# Side-Chain Choices in a Minibinder for a SnoaL-like Protein

The starting design was a 65-residue minibinder that rested its first and third helices against a SnoaL-like domain-containing protein. All structures and binding effects described here were computed and are not experimental findings.

Target sequence: MHQATITQLFDRDAIRDCLHRYCRGIDRADEAALRSCYWPDATDNHGSYSGSARGFIQLALSVFKTQPRNIHQLANIMVEFLGPAEAAVESYFIALQRRPDEAGEMRQMLLCGRYCDLFQKREGEWRIFERTVVYDWVEEQRPPTSTEAELFGPRQPIGAPHPNDPVYELLKRRAPLKTHPKNRVGGGEEE

Starting binder: GKKKMTKKEVNEVYELFLDVIDDPENTDEEVKEKFEEYYDILKKNGASEQSIKILEAWYRAYKRR

Co-folded model of the target and the binder:
Amino acid sequence: MHQATITQLFDRDAIRDCLHRYCRGIDRADEAALRSCYWPDATDNHGSYSGSARGFIQLALSVFKTQPRNIHQLANIMVEFLGPAEAAVESYFIALQRRPDEAGEMRQMLLCGRYCDLFQKREGEWRIFERTVVYDWVEEQRPPTSTEAELFGPRQPIGAPHPNDPVYELLKRRAPLKTHPKNRVGGGEEE
Amino acid sequence: GKKKMTKKEVNEVYELFLDVIDDPENTDEEVKEKFEEYYDILKKNGASEQSIKILEAWYRAYKRR
């Protein structure tokens, strides 16, 4: 009983870290961060897209790498263990997005909903295996007529996509992870 | 009318194209040929406009690499 409780505390922390890493990945168009959040065989049902997580990641990168503003915040994270290696995880998101449409007109959206995820633990690591995005509130907002320079004013630095966001300079201070020559399946080194 | 592709069938085409763009051995010309092939398969078999736009978005992002 006590050992299972301690293990679940670590598992919950790992699951929450994965969810937050996803938000960094999607907001910074950080491919490595995004891929690290899903198992290679994972699926994602995400608005107009339903298929492999790899496919969702490439779609998201195609849109957000070149576009100015995307920010996701999570709350109300609920983890229900289905067994020692599986968890049903519901997290609430609020996302503010600003980007041009196909005609070049700036559009701004407030999206509220939930990530309904099946997480799996493999080789000591938790990642998303199945994701369904559920939209509970969608509000199209009027985009500002002012430029970003006028809106941000003296506030610097401004958030940027990978690799230019200031967070990536901060992350360079970590020591490189030592990898042990191990097996035929070479994961990438850390990032 | 024609039998339209299921979501599963569309996803099978998607995974084939994602394999093509992820393979570093493929040349730009080979990727373009595969894009056109898979675009035609989707279009001729009644895949939705949105499904085709997803394939186009992937190829457009590939070209920007």

On binder helix 1, Glu15, Asp19 and Asp22 formed salt bridges with target Arg54, while Leu18 lay against the target helix at Gly55. Binder helix 3 ran from target Ser48 to Thr66, presenting Ile54, Trp58 and Ala61 along the way. This binder served as the first working design, the reference against which variants were judged.

## 1. Glu15Tyr

The first mutation put tyrosine in place of binder Glu15, which hydrogen-bonded to target Ser52 and paired with Arg54. The model suggested that Glu15Tyr left affinity far lower than before. No reliable binding pose emerged. The neutral ring could not preserve the salt bridge and may also have been too bulky.

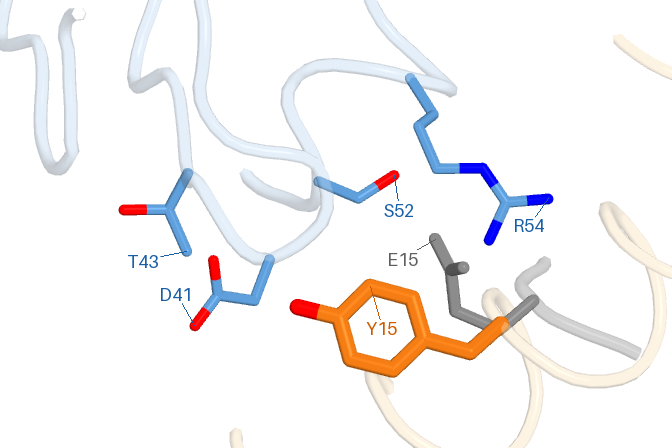
Glu15Tyr, with the old side chain in gray, the new one in orange, and target Asp41, Thr43, Ser52 and Arg54 in blue. These views use one predicted model apiece and draw its polar contacts as dashes; the text counts only contacts that most of the models share.

## 2. Leu18Arg

Binder Leu18, nestled against target Arg54, Gly55 and Gln58, became arginine. The computed verdict was a probable large loss of affinity. The binder could not be placed with confidence, plausibly because a long, positive side chain fitted poorly into a close packing site beside target Arg54.

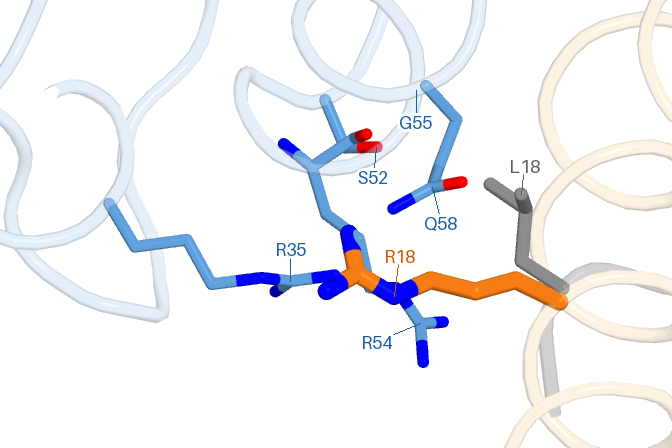
Leu18Arg laid onto the working design's pose, with target Arg54, Gly55 and Gln58.

## 3. Glu15Ser

Serine replaced binder Glu15, the partner of target Ser52 and Arg54. With Glu15Ser, the binder was expected to bind less tightly. Ser15 only grazed target Arg54, the hydrogen bond and salt bridge disappeared, and binder Ile54 lost touch with target Leu59. Since a small replacement also cost something, glutamate's charge and reach probably mattered.

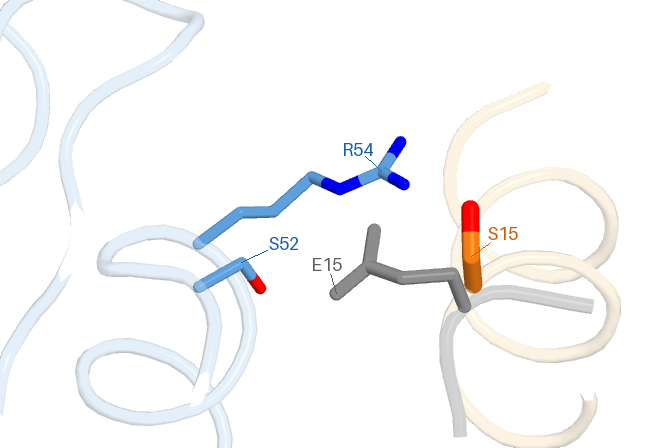
Glu15Ser beside target Ser52 and Arg54.

## 4. Leu18Glu

This variant placed glutamate where binder Leu18 met target Arg54, Gly55 and Gln58. In this binder, Leu18Glu was predicted to reduce binding sharply. The model found no convincing arrangement of the complex. A charge complementary to target Arg54 apparently could not make up for leucine's nonpolar packing.

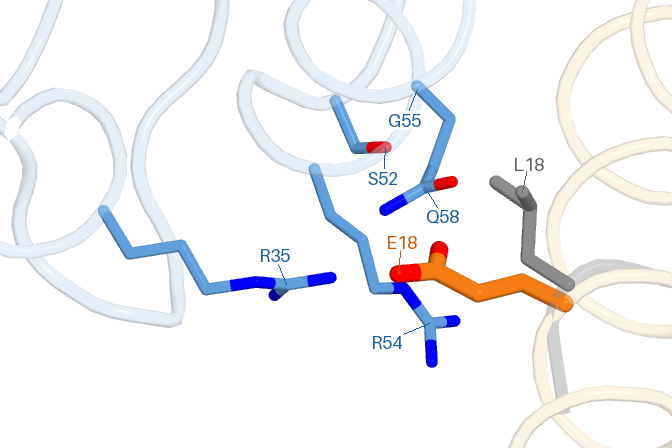
Leu18Glu overlaid on the working design's pose, near target Arg54, Gly55 and Gln58.

## 5. Glu15His

Binder Glu15, linked to target Ser52 and Arg54, was changed to histidine. Once the mutation was made, the modelled binder held the target much more loosely. Its pose was uncertain. Histidine is mostly uncharged at neutral pH and, like tyrosine and serine, lacks the carboxylate that this site seemed to favor.

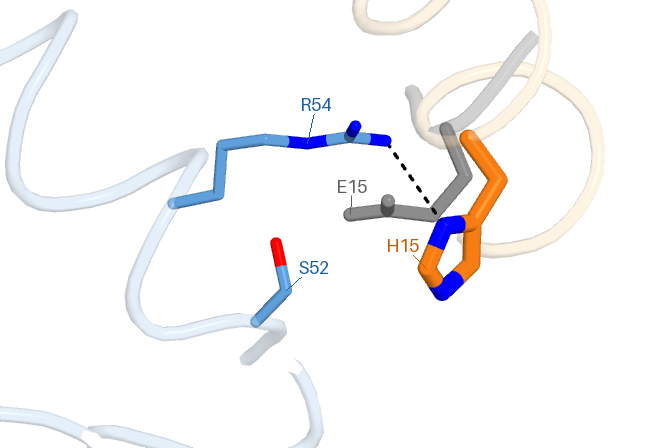
Glu15His with target Ser52 and Arg54.

## 6. Leu18Gln

Glutamine took the place of binder Leu18 against target Arg54, Gly55 and Gln58. The model suggested that Leu18Gln left affinity much lower, and it offered no dependable pose. Because glutamine is neutral, charge alone could not explain the losses here. Burying any polar group over target Gly55 was probably costly.

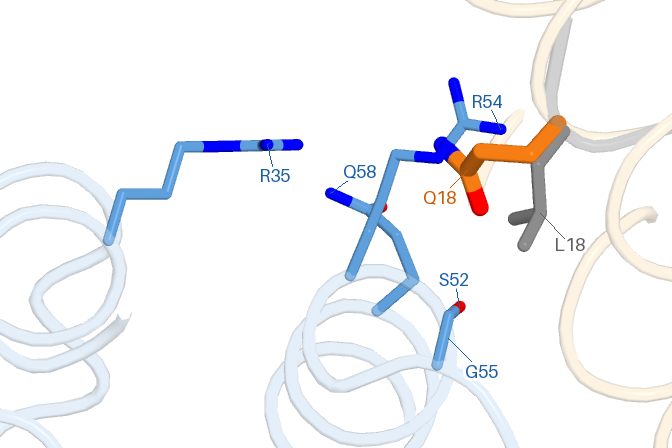
Leu18Gln superimposed on the working design's pose, with target Arg54, Gly55 and Gln58.

## 7. Ile54Phe

On helix 3, binder Ile54, which touched target Tyr49 and Leu59, became phenylalanine. The prediction for Ile54Phe was probably no real difference in affinity.

The ring kept those partners and reached target Ser48, while binder Trp58 gained contact with target Leu59. However, binder Tyr14 left target Tyr49, and binder Asn11 and Gln50 lost their hydrogen bonds to the target. These gains and losses may have cancelled. The starting binder remained the working design.

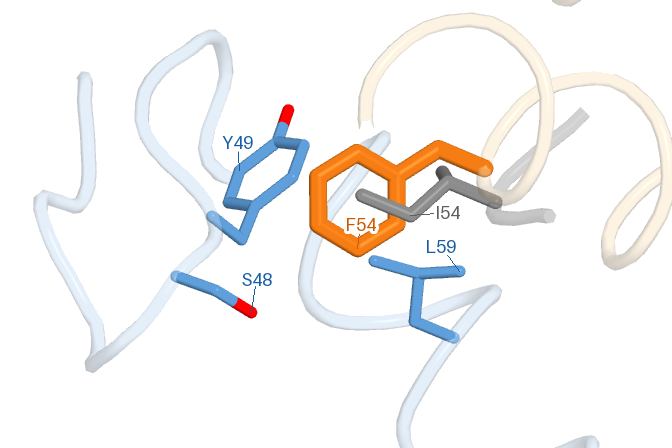
Ile54Phe among target Ser48, Tyr49 and Leu59.

## 8. Trp58Phe

Phenylalanine replaced binder Trp58, which lay against target Tyr49, Gly55 and Gln58 and hydrogen-bonded to the Gly55 backbone. With Trp58Phe, the binder was expected to bind more tightly, and this variant became the working design.

Phe58 retained only the packing against target Gly55 and Gln58. Elsewhere, binder Ile21 and Ala61 reached target Gln58, and binder Arg65 formed a salt bridge with target Glu31. Binder Lys7 lost a hydrogen bond, and Gln50 and Ile54 lost some packing. The smaller ring may have let the binder settle closer to the target helix, outweighing what was surrendered.

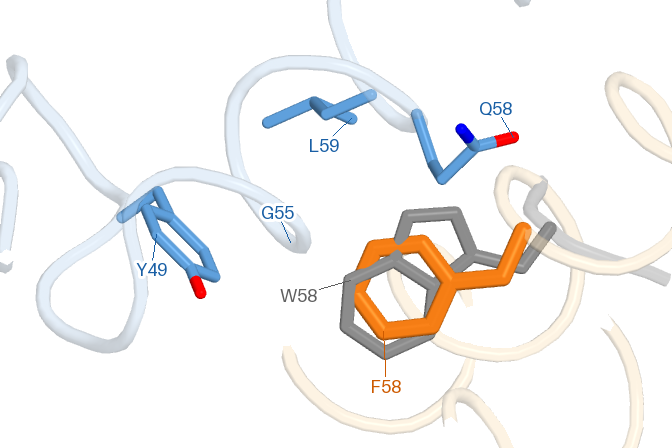
Trp58Phe with target Tyr49, Gly55, Gln58 and Leu59.

## 9. Arg64Leu

At the end of helix 3, binder Arg64 touched target Thr66 and hydrogen-bonded to the backbone of target Ser62. In this binder, changing it to leucine was predicted to boost binding, and Arg64Leu joined Trp58Phe in the working design.

Leu64 rested against target Ser62, Lys65 and Thr66. Binder Arg60 also gained packing with target Ser62, as did binder Ala61 with target Leu61. Even polar residues offer nonpolar surface, such as lysine's methylenes and threonine's methyl group, and leucine probably covered it better than arginine had.

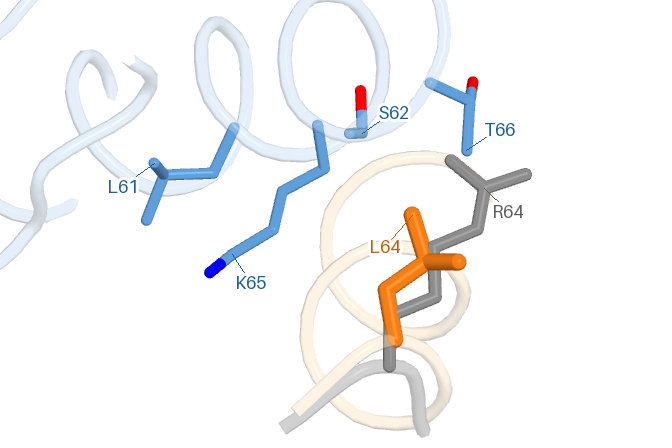
Arg64Leu beside target Leu61, Ser62, Lys65 and Thr66.

## 10. Ala57Val

Binder Ala57, in light contact with target Gln58, Leu59 and Ser62, was enlarged to valine. Once valine was in place, the binder was predicted to bind far more loosely.

Val57 pressed against target Leu59, but the packing just gained by binder Arg60 and Ala61 vanished, as did that of binder Tyr14. New contacts from binder Lys7 and Phe58 evidently did not compensate. The branched side chain may have wedged the surfaces apart, and valine also suits helices less well than alanine.

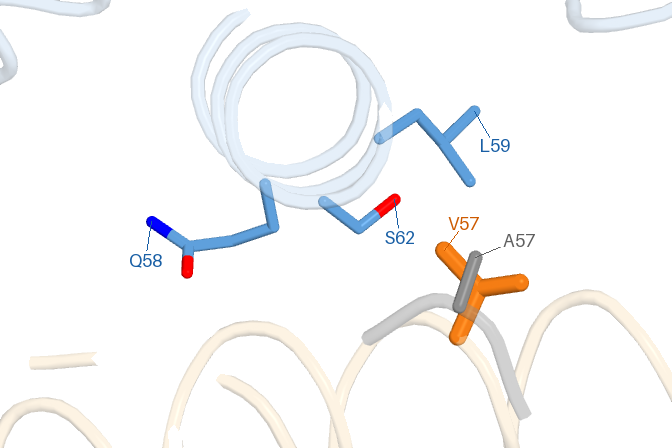
Ala57Val facing target Gln58, Leu59 and Ser62.

## 11. Ile54Tyr

Binder Ile54, now touching only target Tyr49, became tyrosine. The model suggested that Ile54Tyr left affinity about where it was. Tyr54 contacted target Ser48, Tyr49 and Leu59, hydrogen-bonding to Ser48 and the Tyr49 backbone. Binder Tyr14 lost its packing and Gln50 its hydrogen bond, so a ring here again seemed to trade one interaction for another. Isoleucine was retained.

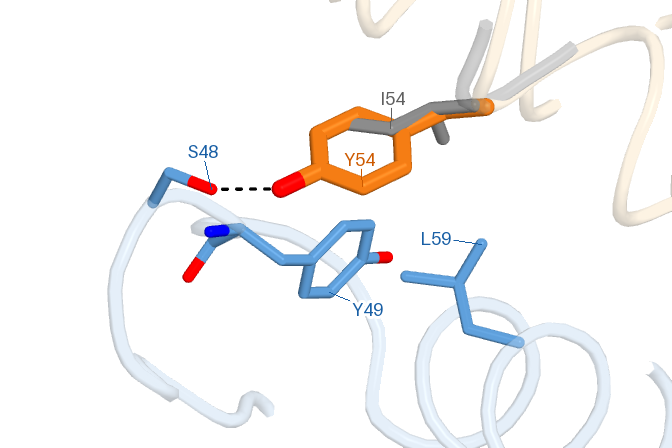
Ile54Tyr with target Ser48, Tyr49 and Leu59.

## 12. Glu37Lys

This mutation reversed the charge of binder Glu37, a helix 2 residue with no persistent target contact. The computed verdict was probably no real change in affinity. Lys37 likewise stayed clear of the target, which likely explained the result, although binder Gln50 lost its hydrogen bond to target Ser48. The mutation was not kept.

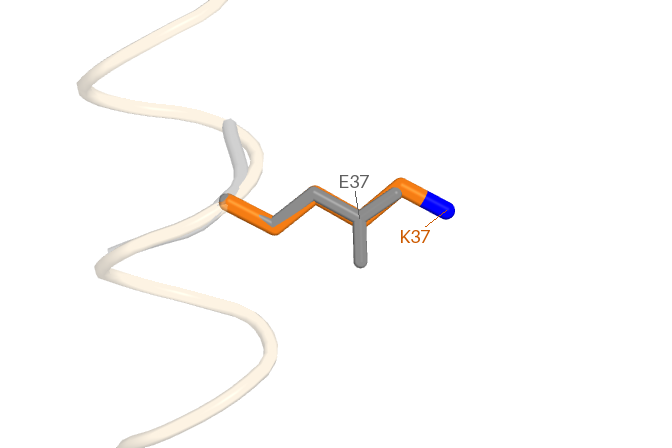
Glu37Lys, with no target residue near enough to be drawn.

## 13. Glu49Asp

Binder Glu49, on helix 3 but without a stable target partner, was shortened to aspartate. With Glu49Asp, the binder was expected to bind about as tightly. Asp49 found no partner either, and the loss of packing between binder Tyr14 and target Tyr49 appeared tolerable. The working design was unchanged.

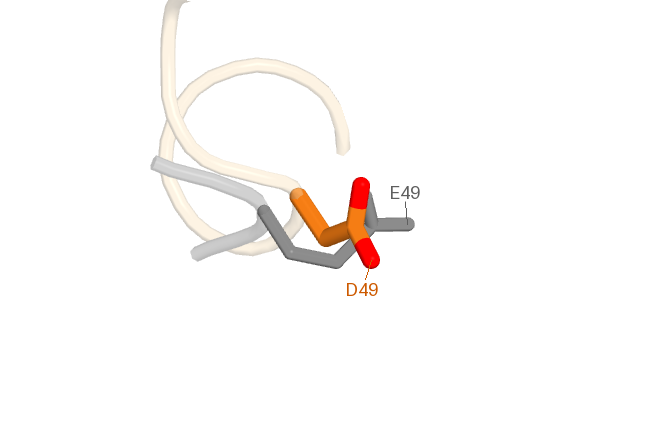
Glu49Asp, with no target residue close enough to show.

## 14. Leu18Asp

Aspartate replaced binder Leu18, which still covered target Arg54, Gly55 and Gln58. In this binder, Leu18Asp greatly reduced predicted binding, and no trustworthy pose was found. Aspartate branches as leucine does, so this result reinforced the inference that the site needed nonpolar character.

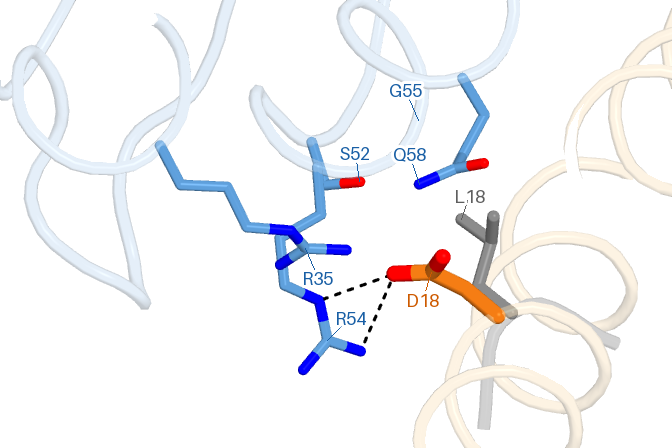
Leu18Asp near target Arg35, Arg54, Gly55 and Gln58.

## 15. Gln50Ile

Binder Gln50, which touched and hydrogen-bonded to target Ser48, became isoleucine. Once this change was made, the modelled binder bound much as before, and glutamine was retained. Ile50 merely brushed target Ser48, and binder Asp22 came near the similarly charged target Glu31. The lost hydrogen bond was probably worth little, perhaps because water could replace it.

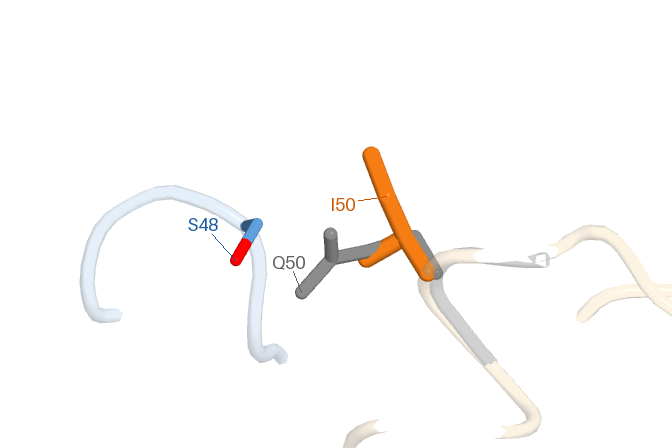
Gln50Ile beside target Ser48.

## The final design and the target's preferences

The best design carried Trp58Phe/Arg64Leu. It was predicted to bind far better than the starting binder, with a confidently modelled interface.

Final binder: GKKKMTKKEVNEVYELFLDVIDDPENTDEEVKEKFEEYYDILKKNGASEQSIKILEAFYRAYKLR

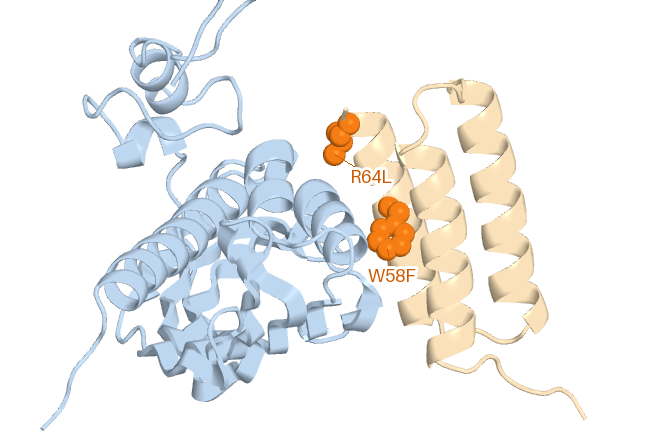
The final complex, with the target in pale blue, the binder in pale orange and the Trp58Phe/Arg64Leu side chains as orange spheres.

On binder helix 1, the predictions favored nonpolar Leu18 over target Gly55, flanked by acidic residues facing target Arg54. Glu15 appeared to supply the necessary charge and reach, while Asp19 and Asp22 formed salt bridges whose value was not tested. On helix 3, they favored a small residue at 57, phenylalanine over tryptophan at 58, and leucine over arginine at 64, where the binder met target Ser62, Lys65 and Thr66.

Binder positions 37, 49, 50 and 54 tolerated the replacements tried, without predicted benefit. The predictions argued against polar or charged residues at 18, removal of the carboxylate at 15, and added bulk at 57.